The target is the RNA polymerase sigma factor SigV from Bacillaceae.

Target sequence: MELQELVHRAKKGDEAAFYDLMQLHKVRLYRIALSYLKNSEDAVEALQEVTYRAFRSIRRVKEPQYFTTWLTRILINYCNDELKKRKRILVSDDLIS

Starting nanobody, numbered sequentially along the chain: QVQLQESGGGLVQPGGSLRLSCAASGSILFINLMGWYRQAPGKQREQVATITLDGSANYADSVKGRFTISRDNAKNTVYLQMNSLKPEDTAVYYCNAKGITLRFRREESWGQGTQVTVSS

Co-folded model of the target and the binder:
């Protein structure tokens, strides 16, 4: 089944199509998350969060051909937010110590 | 719930080979990490080999060069090829999988174990 058809069906609420979309992207997303977060468990957490956000927001994808870019942007935004949180926590711990 | 089904254990002579398989099934969205652990009588369970979703493998020092882990992501199946087996490899071997459920929760699952016995 072509990617664009899966996106079309997932936007209409087809959960099996959404599952298939995520299966097609899982290795690529994992590699990207690992490159940012440098930790396999954190990369798993990123995949969980990206899957959740995509599930909630896939109806907002205007054209099926933008799905992969849209999904990747969600992942990168999450990873950047996580890195910012880590810097904030480290500064707080230093002040306490 | 993820179910893990192990196969391929048995009795083998020193220097022999076995191939373990573990298939995952159930309501899991991704299996990010799969692996093999073993437990000999009176000892703690130890990691033997793990493999990530992208195929990166990690091995215990005692099995490097003799064991090879691989996975088939389409079948959610992990394999352990065990060559040059030694009596000290005798143990119950457990499959482990860590992943994300369809309800977006982390889950870790263990198989029931398969006996590997290496003796003359």
């Amino acid at each position: 089944m072509e990617l664009q058809e899966l996106v079309h069906r997932a936007k209409k609420g087809d959960e099996a199509a959404f599952y298939d979309l995520m299966q097609l992207h899982k290795v690529r997303l994992y590699r990207i998350a690992l490159s940012y977060l440098k930790n396999s468990e954190d990369a798993v957490e990123a995949l969980q969060e990206v899957t959740y956000r995509a599930f909630r927001s896939i109806r907002r994808v205007k054209e099926p051909q933008y799905f992969t870019t849209w999904l990747t942007r969600i992942l990168i935004n999450y990873c950047n937010d996580e890195l910012k949180k880590r810097k904030r926590i480290l500064v707080s711990d230093d002040l306490i110590s | 719930q993820v179910q893990l089904q192990e196969s391929g254990g048995g009795l083998v002579q020193p220097g022999g080979s076995l191939r373990l398989s573990c298939a995952a099934s159930g309501s899991i969205l991704f299996i990010n990490l799969m692996g093999w652990y073993r437990q000999a009588p009176g000892k703690q369970r130890e990691q033997v080999a793990t493999i990530t979703l992208d195929g990166s493998a990690n091995y215990a020092d005692s099995v490097k060069g003799r064991f090879t882990i691989s996975r088939d992501n389409a079948k959610n199946t992990v394999y352990l090829q065990m060559n040059s087996l030694k009596p000290e490899d005798t143990a119950v071997y457990y499959c482990n999988a860590k992943g994300i459920t369809l309800r977006f929760r982390r889950e870790e699952s263990w198989g029931q174990g398969t006996q590997v016995t290496v003796s003359s």

All structures and binding outcomes here are computed predictions, not laboratory measurements.

The first mutant, F30L/N32T, alters the binder's CDR1, where F30 grazes target Q23, K26 and T51, and N32 rests against target V44. Predicted binding is reduced. The mutant has no reliable placement on the target, so its contacts are unknown; a smaller ring-free residue at 30 and a branched one at 32 may fit this helical surface less well.

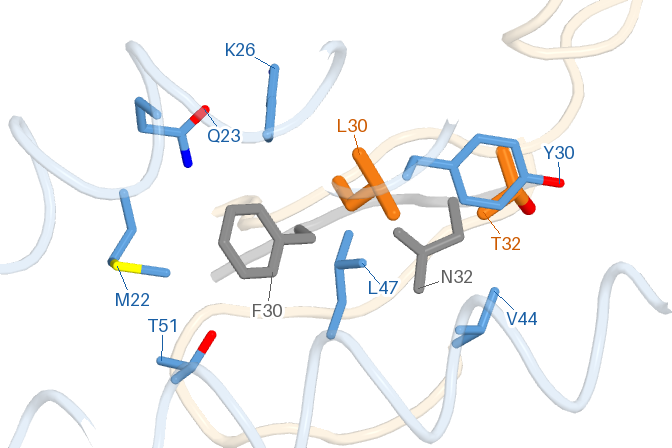
F30L/N32T near target Q23, K26, V44 and T51, with old side chains gray, new ones orange and target residues blue. Throughout, dashed lines are the polar contacts of just the one model drawn; the text follows the consensus of the predictions, so the two can differ.

I28R/F30Y/I100L changes F30 along with I28, whose backbone hydrogen-bonds to target Y19, and I100 in CDR3, which lies against target Q48. The result is a predicted loss. The binding mode is uncertain, and the effects of the added charge, added hydroxyl and shifted branch cannot be separated.

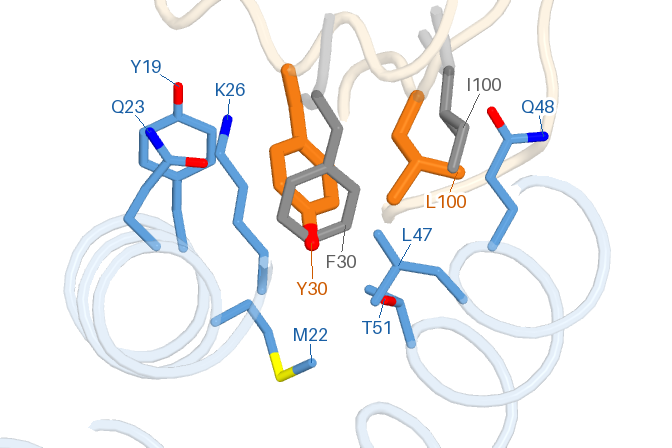
F30Y and I100L near target K26, L47, Q48 and T51.

F30W/L53S/K98S replaces the lightly engaged F30, the CDR2 residue L53, which packs against target K26, V27 and Y30, and K98, which has no lasting contact. This is a poorer predicted binder, with no dependable pose. Serine would give up most of leucine's nonpolar surface, one plausible cause.

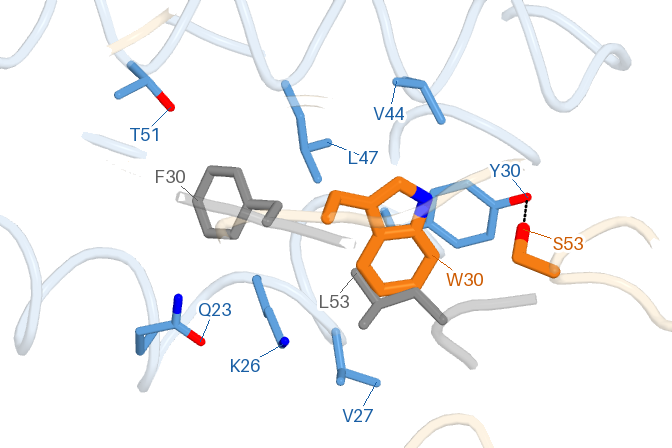
F30W and L53S near target K26, V27, Y30 and T51.

In L29V/D54G/I100P, the outgoing L29 contacts target Y19 and T51 and hydrogen-bonds to Q23 through its backbone. Binder D54 meets target Y30 and R31, and I100 meets Q48. Predicted binding is weaker, and the complex is poorly defined. Each replacement trims a contacting side chain, and glycine and proline may also reshape their loops.

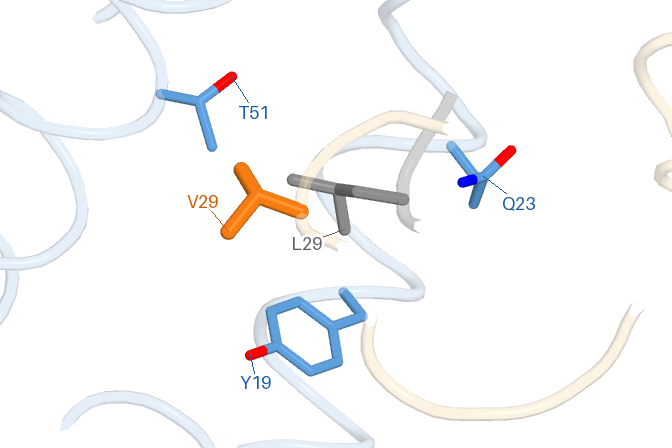
L29V beside target Y19, Q23 and T51.

L33E/L102I/R105E involves L33 in CDR1, which has no stable contact, and the CDR3 residues L102, against target Y19, and R105, at the fringe of target Q48. The mutant brings a predicted gain and becomes the running best. I102 keeps the Y19 packing and adds a backbone hydrogen bond to it, while E33 stays off the target and E105 remains marginal. In this model binder F30 sits more firmly, against target M22, K26, L47 and T51, and binder R106 pairs with E41 instead of E45. A small shift in seating may be responsible, but no single replacement can be credited.

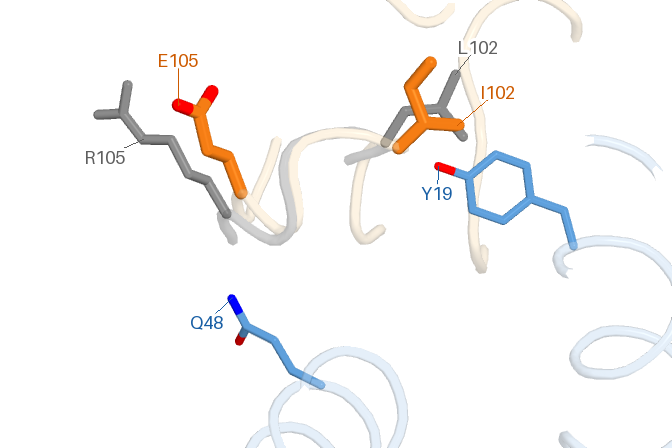
L102I and R105E beside target Y19 and Q48.

I28L/D54H/I102T acts on I28, now just brushing target Q23, on D54, against target Y30, and on I102, against target Y19. A large predicted loss follows, without a trustworthy pose. Threonine offers the Y19 ring less nonpolar surface, and histidine removes a negative charge near target R31; either could contribute.

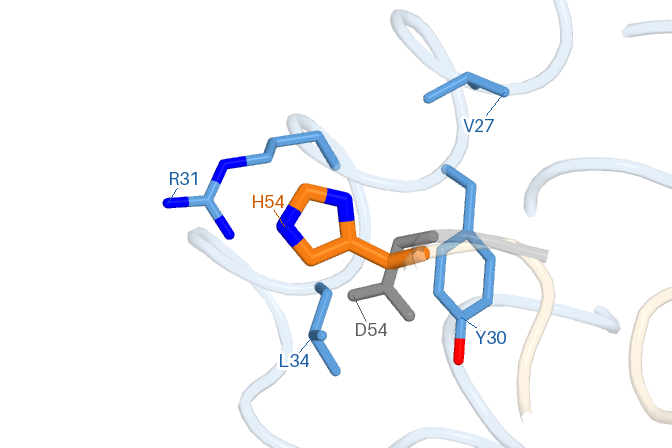
D54H near target V27, Y30, R31 and L34.

L29I/I102F/E105R exchanges L29 and I102, the binder residues packed against target Y19, and restores arginine at the edge of target Q48. Predicted binding is reduced. No clear arrangement emerges, though the space around Y19 may suit neither a repositioned branch nor another ring.

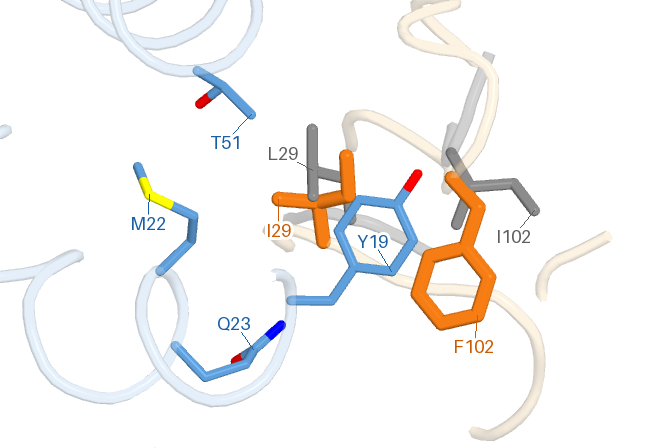
L29I and I102F around target Y19, M22, Q23 and T51.

F30I/L53I/R106W reaches across the loops: F30 lies on target M22, K26, L47 and T51, L53 on target K26, V27 and Y30, and R106 forms a salt bridge with target E41. Predicted binding is much weaker, and the docking is unresolved. Tryptophan cannot supply the charge pair, and isoleucine may fill either packing site less well.

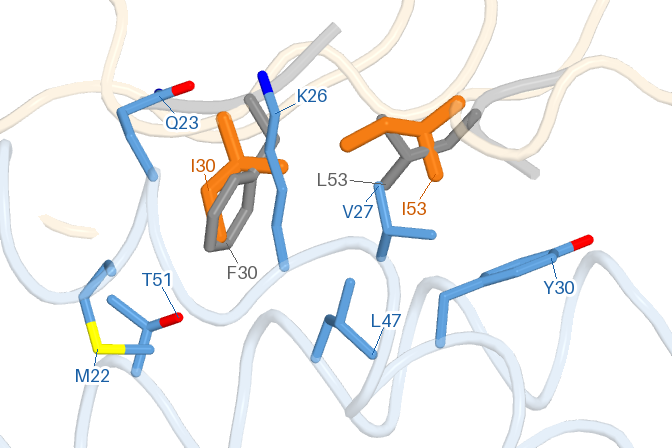
F30I and L53I near target M22, K26, V27, Y30 and L47.

L29Q/F30L/F104W replaces the CDR1 pair that covers target Y19, M22, K26, L47 and T51. It also enlarges F104 in CDR3, which packs against target T51, Y52 and F55 and makes a backbone hydrogen bond to Q48. This is a far poorer predicted binder, with no credible placement. A polar residue at 29, the missing ring at 30 or crowding at 104 could each be at fault.

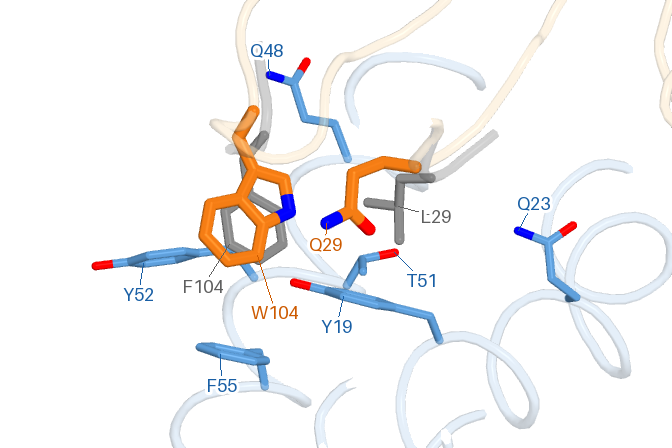
F104W and L29Q, overlaid on the earlier pose, near target Y19, Q23, Y52 and F55.

D54N/F104H/R106G alters the binder's contacts with target Y30, the T51, Y52 and F55 patch, and E41, respectively. The predicted loss is large. The pose is again uncertain, but glycine necessarily forfeits the salt bridge, which is a likely contributor.

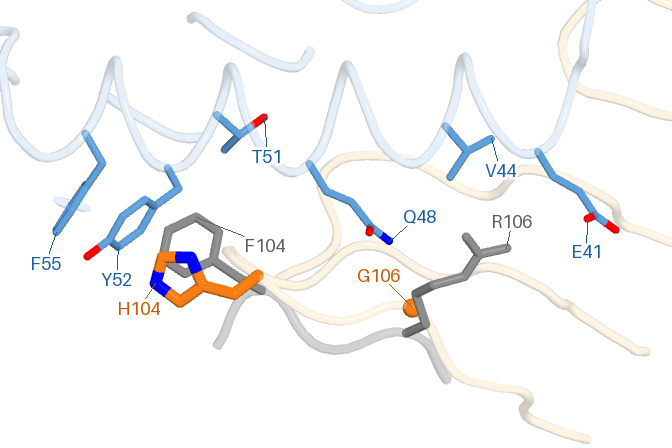
F104H and R106G near target E41, Q48, Y52 and F55.

F30Y/N32Y/A57T changes F30, seated among target M22, K26, L47 and T51, together with N32, against target V44, and the CDR2 residue A57, which has no steady partner. Predicted binding is greatly improved, and this mutant takes over as the running best. Binder Y30 preserves the ring's packing and adds a hydrogen bond to T51, Y32 covers V44, and T57 remains disengaged. Binder R106 also gains a hydrogen bond to target Q48. The tyrosines probably help by offering broad rings with polar tips, although neither is tested alone. F30Y also appeared in the second mutant, so its effect may depend on the accompanying residues.

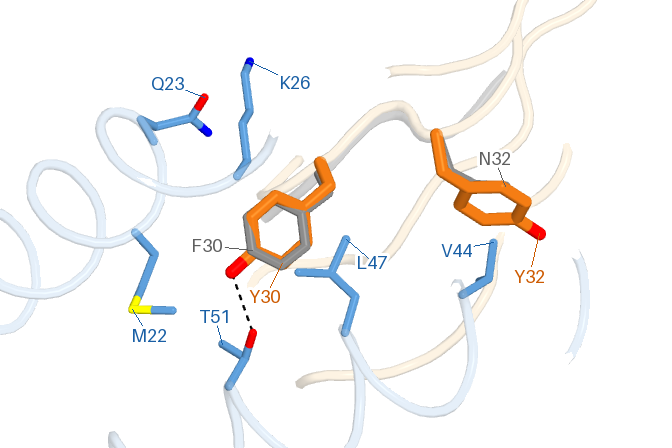
F30Y and N32Y beside target M22, K26, V44, L47 and T51.

D54W/I102V/E105Q replaces D54, which now packs against target Y30 and R31 and hydrogen-bonds to R31 through its backbone. I102, on target Y19, and E105, scarcely reaching Q48, change with it. Predicted binding is sharply reduced, and no settled complex results. Tryptophan may be too bulky beside R31, and valine too short for Y19.

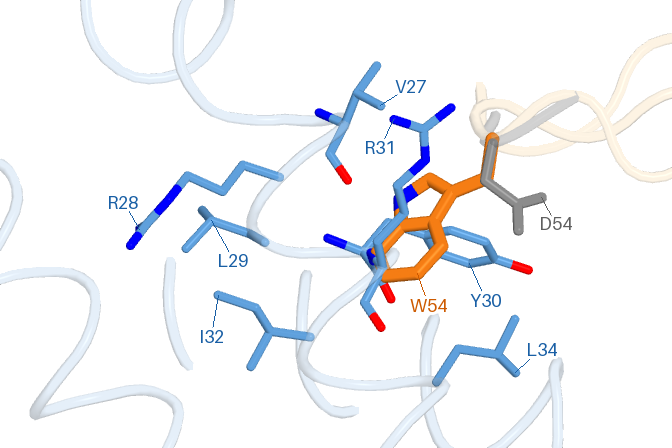
D54W, overlaid on the earlier pose, near target V27, Y30, R31 and L34.

I102L/F104N restores the original leucine opposite target Y19 and replaces the ring that rests on target T51, Y52 and F55. The mutant is a better predicted binder and is carried forward. L102 packs against Y19 and makes a backbone hydrogen bond to it. N104 gives up Y52 and F55 but packs against Q48 and T51, keeping its own backbone bond to Q48 and adding a hydrogen bond to that residue's backbone. Binder I100 gains contact with target V44, while binder Y30 loses its packing on T51 but keeps the hydrogen bond. The short amide may let CDR3 settle closer to the helix, though the leucine could share the credit.

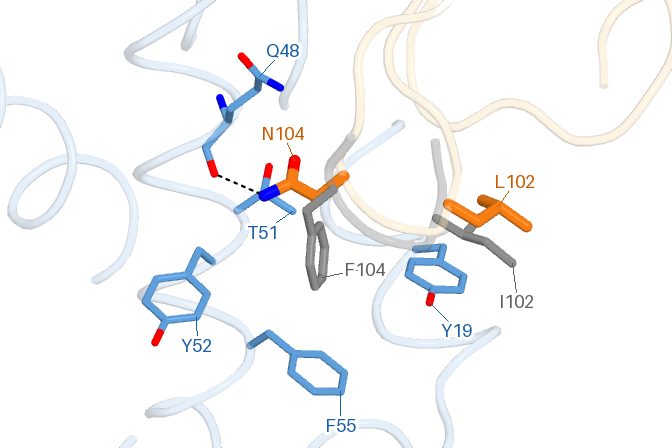
F104N and I102L near target Y19, Q48, T51, Y52 and F55.

I28H/N104Q changes the peripheral I28, near target Q23, and lengthens the amide that bonds to target Q48. The outcome is a large predicted loss, with no reliable binding mode. An extra methylene could carry the amide past its backbone partner, although the histidine's effect is unknown.

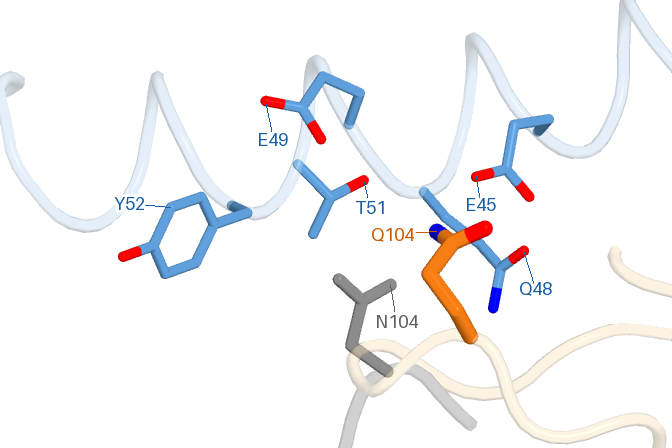
N104Q, overlaid on the earlier pose, near target E45, Q48, T51 and Y52.

L29V/Y32L/R106K replaces L29, on target Y19, and Y32, on target V44. It also replaces R106, which now bridges target E41 and E45, packs against V44 and hydrogen-bonds to Q48. Predicted binding is far weaker, and the mutant cannot be placed with confidence. Lysine retains the charge but lacks arginine's broad, multidirectional bonding group, and the other replacements reduce packing surface.

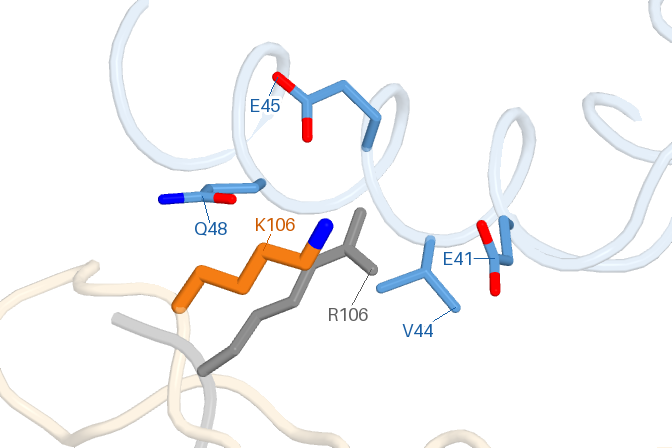
R106K among target E41, V44, E45 and Q48.

N104F/R106Q returns a ring to the position bonded to target Q48 and neutralizes the partner of target E41 and E45. Predicted binding is reduced. F104 regains Y52 and F55 but loses the bond to the Q48 backbone, and Q106 holds V44 and Q48 without the salt bridges. Binder Y30 packs against T51 again, while I100 leaves V44 and L102 loses its backbone bond to Y19. The recovered packing apparently does not offset the lost interactions.

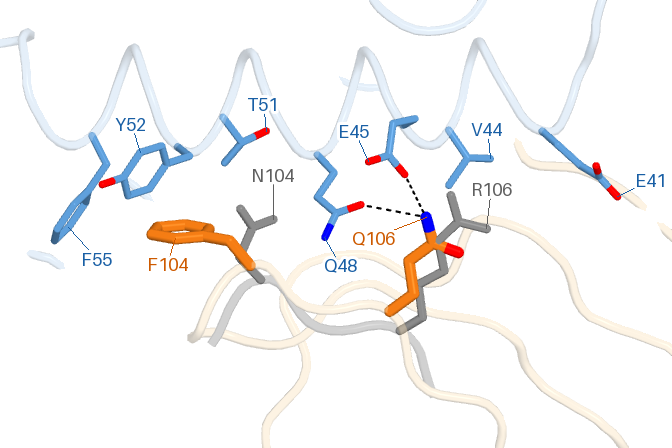
N104F and R106Q near target E41, E45, Q48, Y52 and F55.

I28Q/Y30W alters I28, at the margin of target Q23, and binder Y30, which contacts target M22, K26 and L47 and hydrogen-bonds to T51. This mutant is a much poorer predicted binder, and its pose is undetermined. Tryptophan lacks the hydroxyl and may overfill the site, but the glutamine cannot be excluded as a cause.

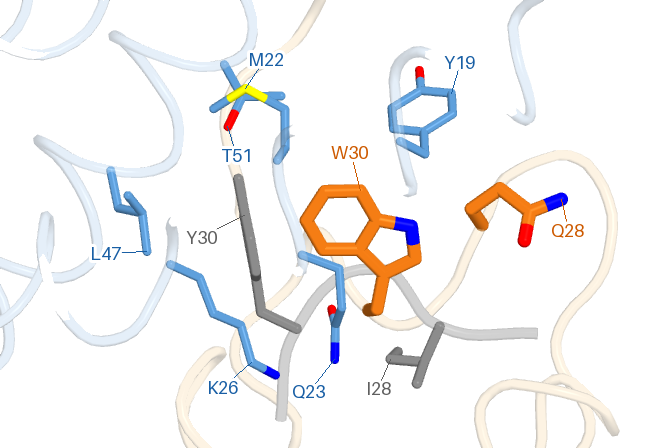
Y30W and I28Q near target M22, Q23, K26, L47 and T51.

The best design overall is the I102L/F104N mutant, which differs from the start by F30Y/N32Y/L33E/A57T/F104N/R105E. Its modelled interface is confident, and its predicted binding is greatly improved over the starting nanobody.

Final sequence: QVQLQESGGGLVQPGGSLRLSCAASGSILYIYEMGWYRQAPGKQREQVATITLDGSTNYADSVKGRFTISRDNAKNTVYLQMNSLKPEDTAVYYCNAKGITLRNEREESWGQGTQVTVSS

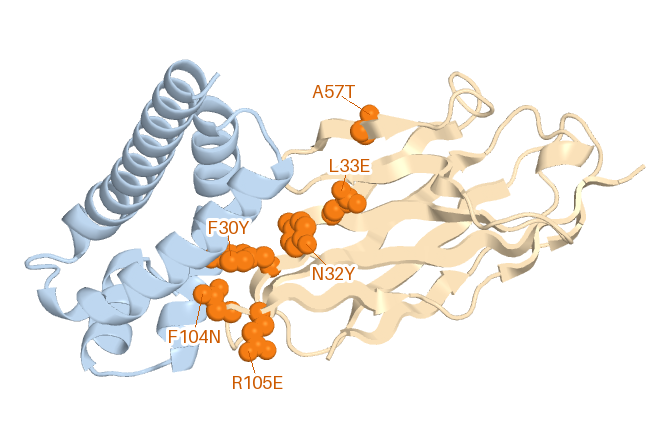
The whole final complex, with the target pale blue, the binder pale orange and side chains that differ from the start as orange spheres.

On this helical face of SigV, the predictions favor tyrosine at binder position 30, packed against target M22, K26 and L47 and bonded to T51, and tyrosine at 32 over target V44. They favor aliphatic side chains around these: leucine at 29 and leucine or isoleucine at 102 against target Y19, leucine at 53 against target K26, V27 and Y30, and isoleucine at 100 against V44 and Q48. The preferred polar residues are aspartate at 54 beside target Y30 and R31, asparagine at 104 bonded to Q48, and arginine at 106 spanning E41, E45 and Q48. Binder positions 28, 33, 57 and 105 make little or no direct contact.

The predictions argue against tryptophan at 30, 54, 104 or 106, smaller side chains at 29, 53 or 102, an aliphatic residue at 30, glutamine at 104, and any of the tested substitutes for the arginine at 106. Because every mutant combines replacements, these preferences are inferred from combinations rather than established position by position.